The binder covered a surface of the RelE/StbE family addiction module toxin from Parabacteroides that centered on a helix lined with acidic and leucine side chains. Beside the helix, the site took in a strand and the target's N-terminal tail.

Target sequence: MEKPLIIKWKRTARKKARVTYAWYKKEMGVRAADKFINDILEATDLLALNPNMGQPIELKTETCKRNYRSFVEHKNHKIIYYVEKETIHIADIWSNSQDPKEFSKRLK

Starting nanobody (VHH) sequence: EVQLVESGGGLVQPGGSLRLSCAASGFTVSEGLMSWVRQAPGKGLEWIGVILTNGNTYYNPSLKSLVTISRDNSKNTLYLQMNSLRAEDTATYYCARIERGGLADTYSIGMIWGQGTTVTVSS

Predicted starting complex, target first:
């Protein structure tokens, strides 16, 4: 077995997680918010063990040098990530209606 | 005191089936991310699969059709069902609990391992 990848959360992903947690807490209560974050963290733990489980993201810009992947957490959220060296970088968390073109502009 | 004790290993003929057990103590098996791994003689560790707290399972693609991970919360036990066993499945099988290092920006995950149970597939 290969050693699990180091997990690094990028600022965009951390901000999105906090905003989404706060939304669940307000709209559905603390239990729903805690479930959201726990499910996301478990998904990132899984990806650190097996980073190829997500699907490659096809980017239409020529400026992106990273091989981004997405992993669907329970139909509601996508974890956007890439692997560099021994680290899995959690780049973003998408909720159902985010525009892929805007996401592509943030990737480098 | 987290402890994991695997059992159910032994000698089995090619084509046979076997169910391994992992008795957990010091925590509730459904409250942690649990995994099975194996180590064939002279080889490194090979990931078999994982069961999440919500019950979803994910497997090493090369083993997916041959194994099933399940748990019984009333017995606080994790299981690995193995079918159509081959000589190359001879290994020591370990149960593991995944530990997360917190919510820091950068961290690694760790594992608490059992002692393992040995499966020998031989004609």
């Amino acid at each position: 077995m290969e050693k699990p990848l180091i997990i690094k959360w990028k600022r965009t992903a951390r901000k999105k997680a906090r905003v989404t947690y706060a939304w669940y807490k307000k709209e559905m209560g603390v239990r729903a918010a805690d479930k959201f974050i726990n499910d996301i963290l478990e998904a990132t733990d899984l990806l650190a063990l097996n980073p190829n489980m997500g699907q490659p993201i096809e980017l239409k810009t020529e400026t992106c040098k990273r091989n981004y992947r997405s992993f669907v957490e329970h139909k509601n959220h996508k974890i956007i990530y890439y692997v560099e060296k021994e680290t899995i970088h959690i780049a973003d968390i998408w909720s159902n209606s985010q525009d892929p073109k805007e996401f592509s502009k943030r990737l480098k | 005191e987290v402890q994991l004790v695997e059992s159910g290993g032994g000698l089995v003929q090619p084509g046979g089936s076997l169910r391994l057990s992992c008795a957990a103590s010091g925590f509730t098996v459904s409250e942690g991310l649990m995994s099975w791994v194996r180590q064939a003689p002279g080889k490194g560790l090979e990931w078999i699969g994982v069961i999440l707290t919500n019950g979803n399972t994910y497997y090493n693609p090369s083993l997916k059709s041959l194994v099933t991970i399940s748990r019984d919360n009333s017995k606080n036990t994790l299981y690995l069902q193995m079918n159509s066993l081959r000589a190359e499945d001879t290994a020591t099988y370990y149960c593991a609990r995944i530990e997360r290092g917190g919510l820091a920006d950068t961290y690694s995950i760790g594992m608490i391992w059992g002692q393992g149970t040995t499966v020998t597939v031989s004609s």

Numbering runs sequentially along each chain rather than by an antibody scheme. All structures and effects on binding came from a computational model, not from measurement. Each mutant was built on the working design, the best so far, and compared with it.

## Mutant 1: positions 52 and 111

Combining p.Leu52Tyr in CDR2 with p.Met111Trp in CDR3 gave a mutant that ranked far worse. The binder's Leu52 had only grazed target Glu42, while its Met111 had rested on target Met1. The mutant could not be placed reliably on the target. Added bulk may have crowded the interface, but neither change was tested alone.

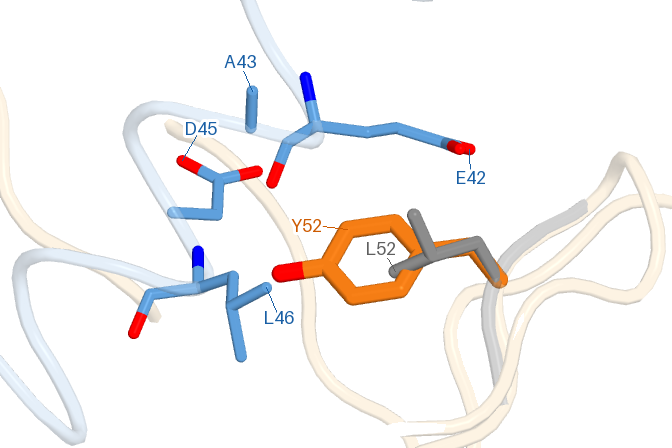
The p.Leu52Tyr change, laid onto the earlier design's pose, with the old side chain gray, the new one orange, and target Glu42, Ala43, Asp45 and Leu46 blue. Each close-up shows one of several predicted models, with close polar atoms joined by dashes; the text goes by what most predictions agree on, which may be fewer bonds.

## Mutant 2: positions 105 and 111

With p.Asp105Glu and p.Met111Leu, both in CDR3, predicted binding was essentially unchanged. Like the aspartate, Glu105 made a backbone hydrogen bond with target Trp9 and a salt bridge with target Arg14. Leu111 left target Met1 and merely brushed target Leu49, suggesting that the methionine's packing was dispensable.

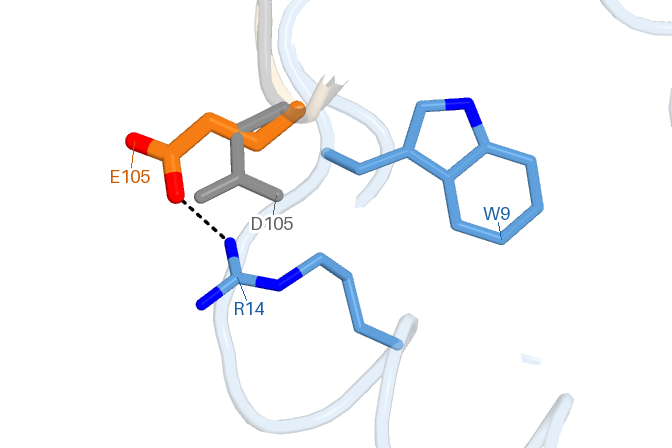
The p.Asp105Glu change beside target Trp9 and Arg14.

## Mutant 3: positions 105 and 111

The pair p.Asp105Gln and p.Met111Phe scored about level with the working design. Neutral Gln105 kept the backbone bond to target Trp9 and replaced the salt bridge to target Arg14 with a hydrogen bond, so a charge seemed unnecessary here. Phe111 lay against target Pro4 and Leu49 instead of Met1.

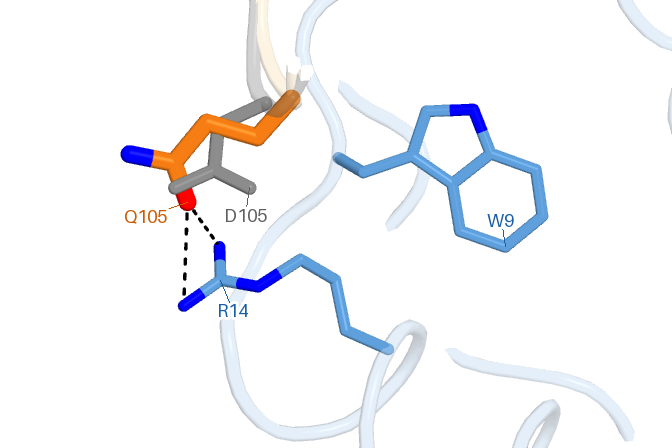
The p.Asp105Gln change with target Trp9 and Arg14.

## Mutant 4: positions 52 and 107

Together, p.Leu52Asp and p.Tyr107Asn were predicted to destabilize the complex severely. In CDR3, Tyr107 had held the target's strand, pairing backbones with Ile7, hydrogen bonding to Trp9 and packing against both. No dependable pose emerged for the mutant. Losing the ring could have been responsible, as could putting a carboxylate where Leu52 had approached target Glu42.

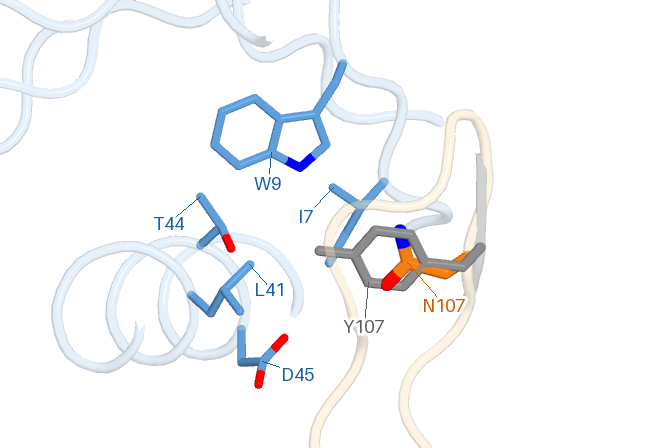
The p.Tyr107Asn change among target Ile7, Trp9, Leu41, Thr44 and Asp45.

## Mutant 5: positions 58 and 109

A mutant carrying p.Tyr58His in CDR2 and p.Ile109Tyr in CDR3 was predicted to bind much more weakly. Tyr58 had covered target Leu46, Met53 and Phe71, and Ile109 had fitted among target Pro4, Asp45 and Leu49. With two largely hydrophobic patches altered and the new pose uncertain, this mutant alone could not identify the cause.

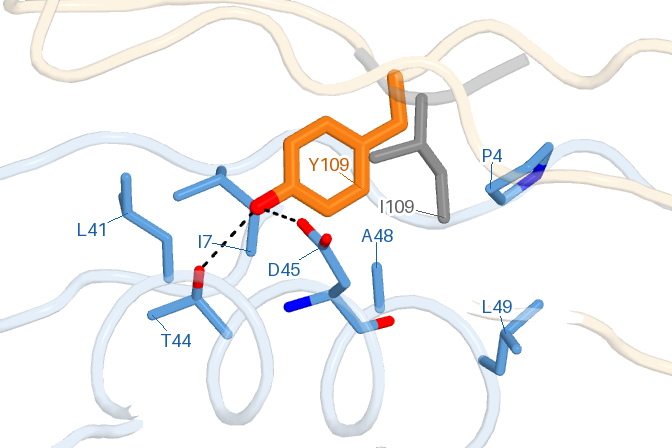
The p.Ile109Tyr change near target Pro4, Ile7, Asp45 and Leu49.

## Mutant 6: position 105

On its own, p.Asp105Glu ranked about the same as the working design. Glu105 retained the backbone bond to target Trp9 and lay against target Arg14, this time without a salt bridge. Elsewhere, framework Leu45 and Trp113 stopped packing against target Met1, and binder Thr53 lost its hydrogen bond to target Asn38. These interactions apparently counted for little.

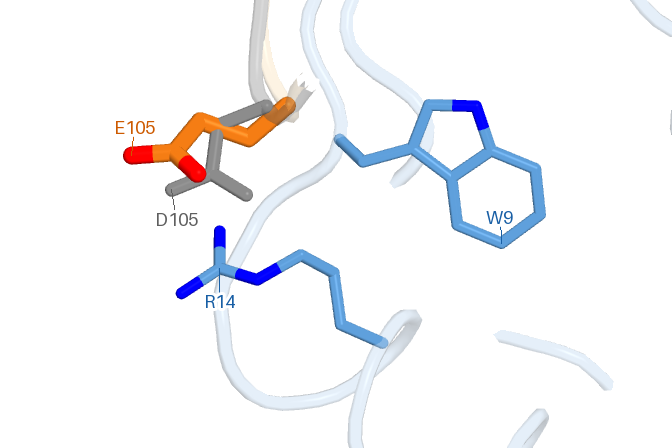
The p.Asp105Glu change next to target Trp9 and Arg14.

## Mutant 7: positions 100 and 111

The CDR3 changes p.Arg100Thr and p.Met111Lys scored far below the working design. Arg100 had lain across target Leu41 and Asp45, forming a salt bridge with the latter. The mutant's placement was unreliable, but chemistry suggested two explanations: threonine lacks arginine's reach and charge, and lysine brought a charge to a position that had touched the target's nonpolar Met1.

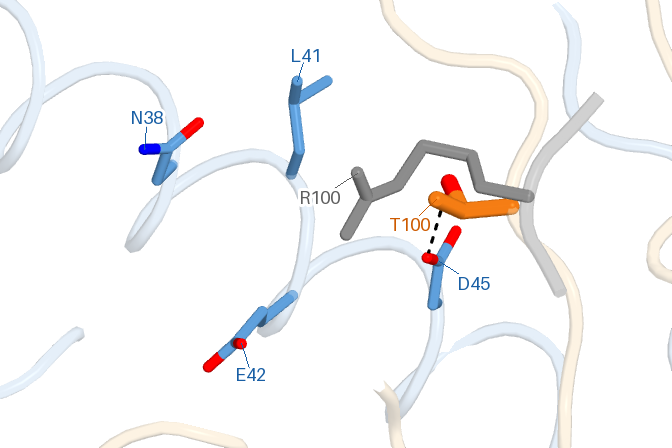
The p.Arg100Thr change with target Asn38, Leu41, Glu42 and Asp45.

## Mutant 8: position 109

With p.Ile109Phe alone, the nanobody was predicted to bind far worse. Isoleucine had nestled between target Pro4, Asp45 and Leu49, whereas phenylalanine yielded no convincing complex. The space was probably too small for an aromatic ring, which would also account for mutant 5.

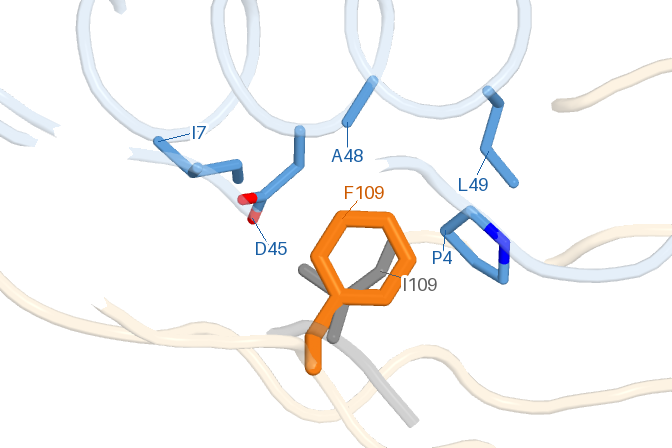
The p.Ile109Phe change among target Pro4, Ile7, Asp45, Ala48 and Leu49.

## Mutant 9: position 109

The single change p.Ile109Val ranked worse. Valine, one carbon smaller, still touched target Pro4 and Asp45 but no longer packed against Leu49. Isoleucine thus appeared to fill this site without overfilling it, and the starting sequence remained the working design.

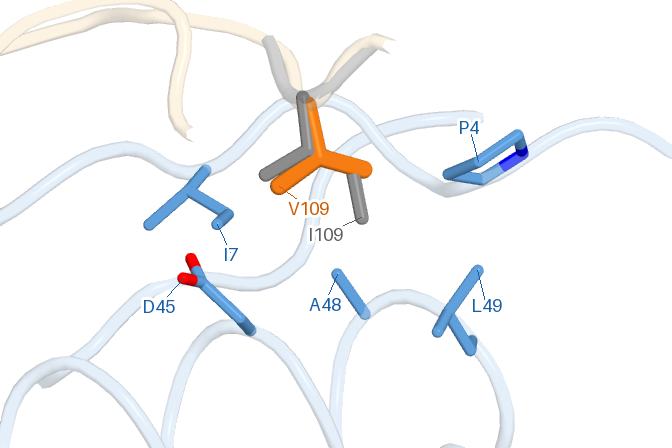
The p.Ile109Val change among target Pro4, Ile7, Asp45, Ala48 and Leu49.

## Mutant 10: positions 53 and 58

In CDR2, p.Thr53Ser and p.Tyr58His were together predicted to stabilize the complex, and both entered the working design. Ser53 kept the hydrogen bonds to target Glu42, though not threonine's packing there or its bond to target Asn38. His58 stayed on target Leu46 and Met53, exchanging contact with Phe71 for a hydrogen bond to Glu73.

The binder's Leu52 and Asn56 also engaged target Glu73, and its Leu33 reached target Leu46. The new network around Glu73 plausibly explained the gain, although neither change was isolated. The result also pointed further toward Tyr109 as the problem in mutant 5.

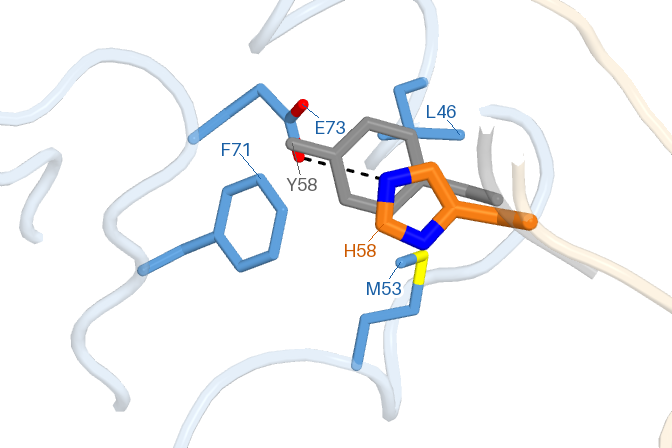
The p.Tyr58His change with target Leu46, Met53, Phe71 and Glu73.

## Mutant 11: position 33

The CDR1 change p.Leu33Met produced a mutant predicted to bind more tightly, and it was carried forward. Leucine had contacted target Glu42 and Leu46; methionine kept both and added Asp45, while binder Trp47 lost contact with target Leu49. The longer, unbranched chain probably followed the helix surface more closely.

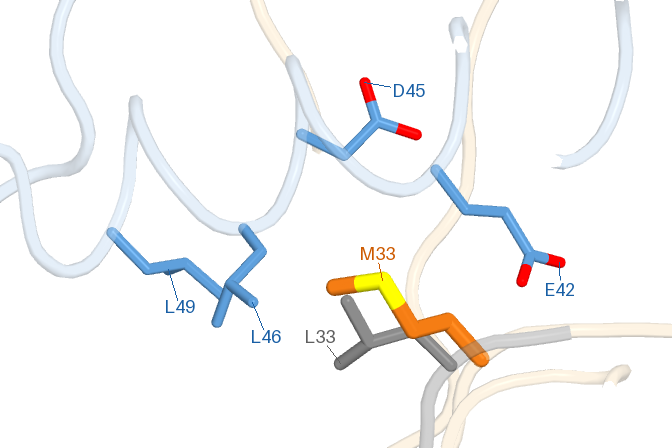
The p.Leu33Met change beside target Glu42, Asp45, Leu46 and Leu49.

## Mutant 12: positions 54 and 59

With p.Asn54Asp and p.Tyr59Thr in CDR2, the design ranked far worse. Asn54 had hydrogen bonded to target Glu73, but Asp54 only skimmed target His74, and binder Leu52, Asn56 and His58 lost their interactions with Glu73 too. Tyr59 had scarcely reached target Asn50, and Thr59 made no lasting contact. The likelier cause was therefore replacing a hydrogen bond donor with a negative charge beside a glutamate.

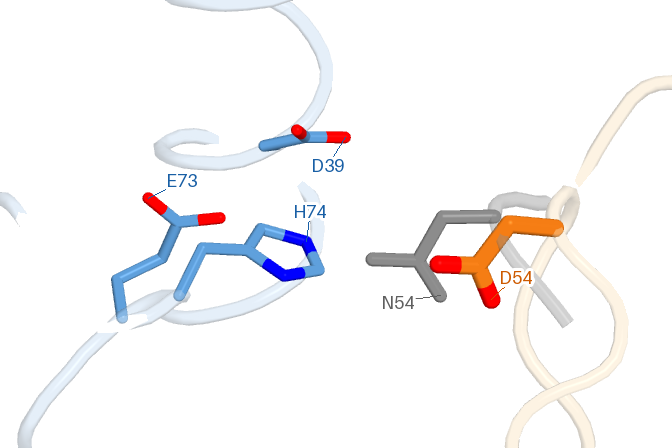
The p.Asn54Asp change near target Asp39, Glu73 and His74.

## Mutant 13: positions 100 and 102

Introducing p.Arg100Leu and p.Gly102Ala into CDR3 was predicted to destabilize the complex greatly. Leu100 packed against target Asn38, Leu41 and Glu42 but could not reproduce arginine's salt bridge to Asp45. Ala102 lightly touched target Trp9 and Leu41, where glycine had made no stable contact.

Binder Leu52, Asn54 and Asn56 also let go of target Glu73. New contacts, including a hydrogen bond from the binder's Gly101 backbone to target Asp45, did not compensate. Both mutants lacking Arg100 had fared badly, suggesting that its salt bridge mattered, though each carried a second change.

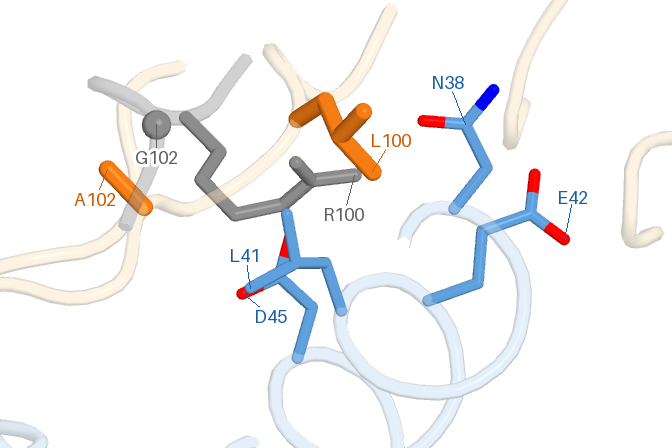
The p.Arg100Leu and p.Gly102Ala changes with target Asn38, Leu41, Glu42 and Asp45.

## Mutant 14: positions 32 and 102

Pairing p.Gly32Ala in CDR1 with p.Gly102Arg in CDR3 left the ranking about where it was. Ala32, like glycine, just grazed target Glu42, and Arg102 gained only a glancing contact with target Leu41. Both positions seemed peripheral, and neither change was kept. Tolerance of arginine at 102 made Ala102 a less likely culprit in mutant 13.

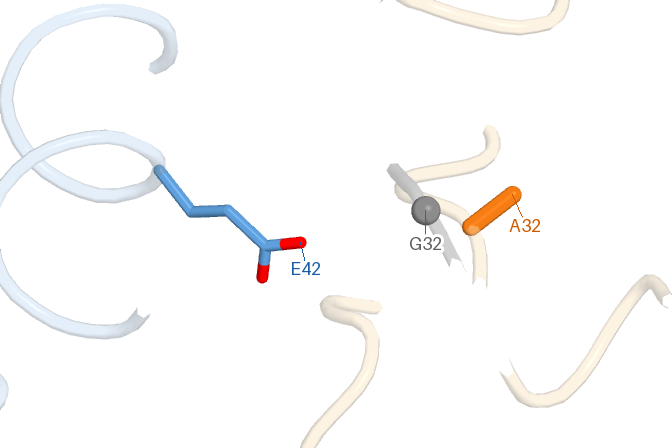
The p.Gly32Ala change beside target Glu42.

## Mutant 15: positions 104 and 105

The adjacent CDR3 changes p.Ala104Gln and p.Asp105Trp scored above the working design, and both were adopted. Position 104 had no persistent target contact before or after. Trp105 gave up the salt bridge to target Arg14, preserved the backbone bond to target Trp9 and packed against both residues. Binder Tyr107 also gained a hydrogen bond to target Thr44. A broad indole ring suits aromatic and arginine neighbors and may have supplied the gain, but a contribution from Gln104 could not be excluded.

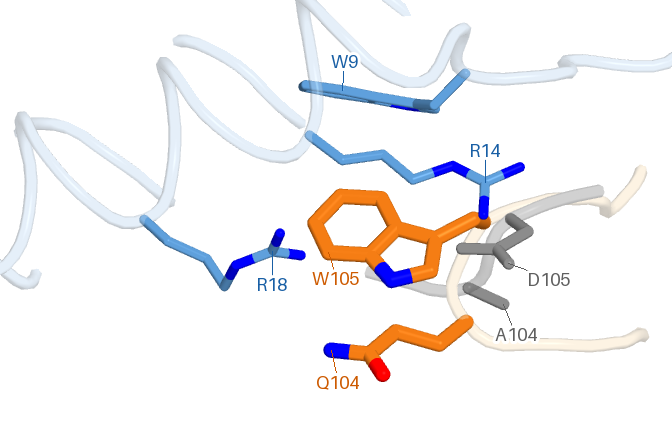
The p.Asp105Trp and p.Ala104Gln changes with target Trp9, Arg14 and Arg18.

## Mutant 16: positions 105 and 109

A mutant with p.Trp105Glu and p.Ile109Val was predicted to bind about as well as the working design, which it did not replace. Glu105 kept only the backbone bond to target Trp9, and Val109 retained target Asp45 while losing Pro4 and Leu49. The binder also lost Arg100's salt bridge and Tyr107's hydrogen bond to target Trp9.

Meanwhile, binder Trp47, Val50 and Ile98 picked up target Met53, Leu46 and Leu49, respectively. That packing may have offset the losses, but the contacts did not clearly explain the tie, given valine's earlier cost.

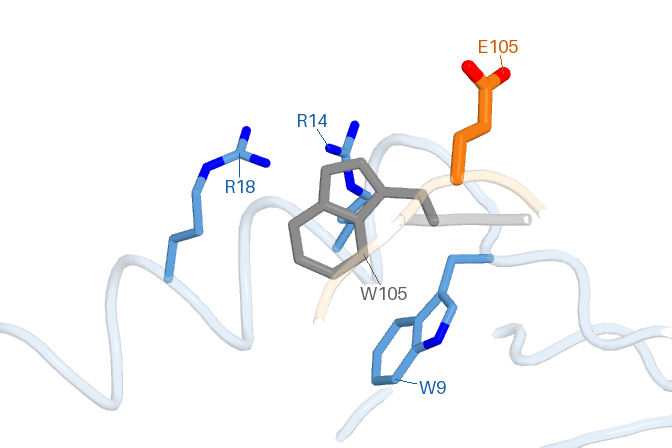
The p.Trp105Glu change with target Trp9, Arg14 and Arg18.

## The resulting design

Mutant 15 was the best overall. Carrying p.Leu33Met, p.Thr53Ser, p.Tyr58His, p.Ala104Gln and p.Asp105Trp, it ranked far better than the starting nanobody and had a confidently predicted interface.

Final sequence: EVQLVESGGGLVQPGGSLRLSCAASGFTVSEGMMSWVRQAPGKGLEWIGVILSNGNTHYNPSLKSLVTISRDNSKNTLYLQMNSLRAEDTATYYCARIERGGLQWTYSIGMIWGQGTTVTVSS

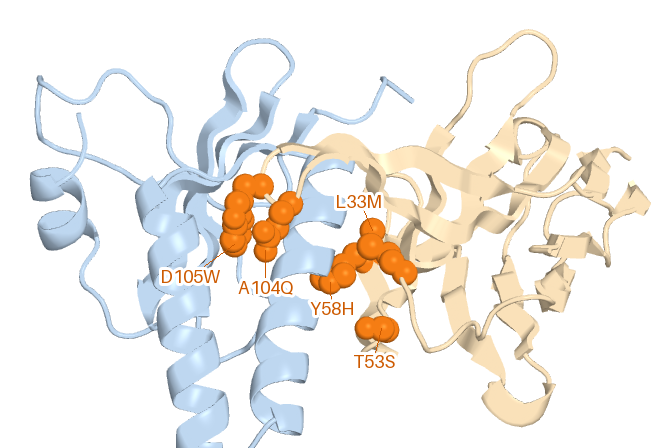
The whole final complex, with the target pale blue, the binder pale orange and the side chains that differ from the start shown as orange spheres.

## What this target wants from a binder

Along the target's helix, the predictions favored hydrophobic packing combined with partners for the acidic residues. The binder offered a flexible Met33 over target Glu42, Asp45 and Leu46, a positive Arg100 opposite Asp45, and a medium-sized aliphatic Ile109 between target Pro4 and Leu49. In CDR2, they favored hydrogen bond donors: Ser53 for target Glu42, and Asn54, Asn56 and His58 around target Glu73.

At the target's strand, the preferred design paired backbones through Trp105 and Tyr107 and laid both rings against target Trp9, although position 105 accepted several side chains and needed no charge. Framework Leu45 and Trp47 covered target Met1, as did CDR3 Met111, where leucine and phenylalanine were also tolerated.

The clearest thing to avoid was an aromatic ring at binder position 109. Less certainly, because the changes came in pairs, the predictions disfavored aspartate at 52 or 54, tyrosine at 52, tryptophan or lysine at 111, and the loss of Arg100 or Tyr107.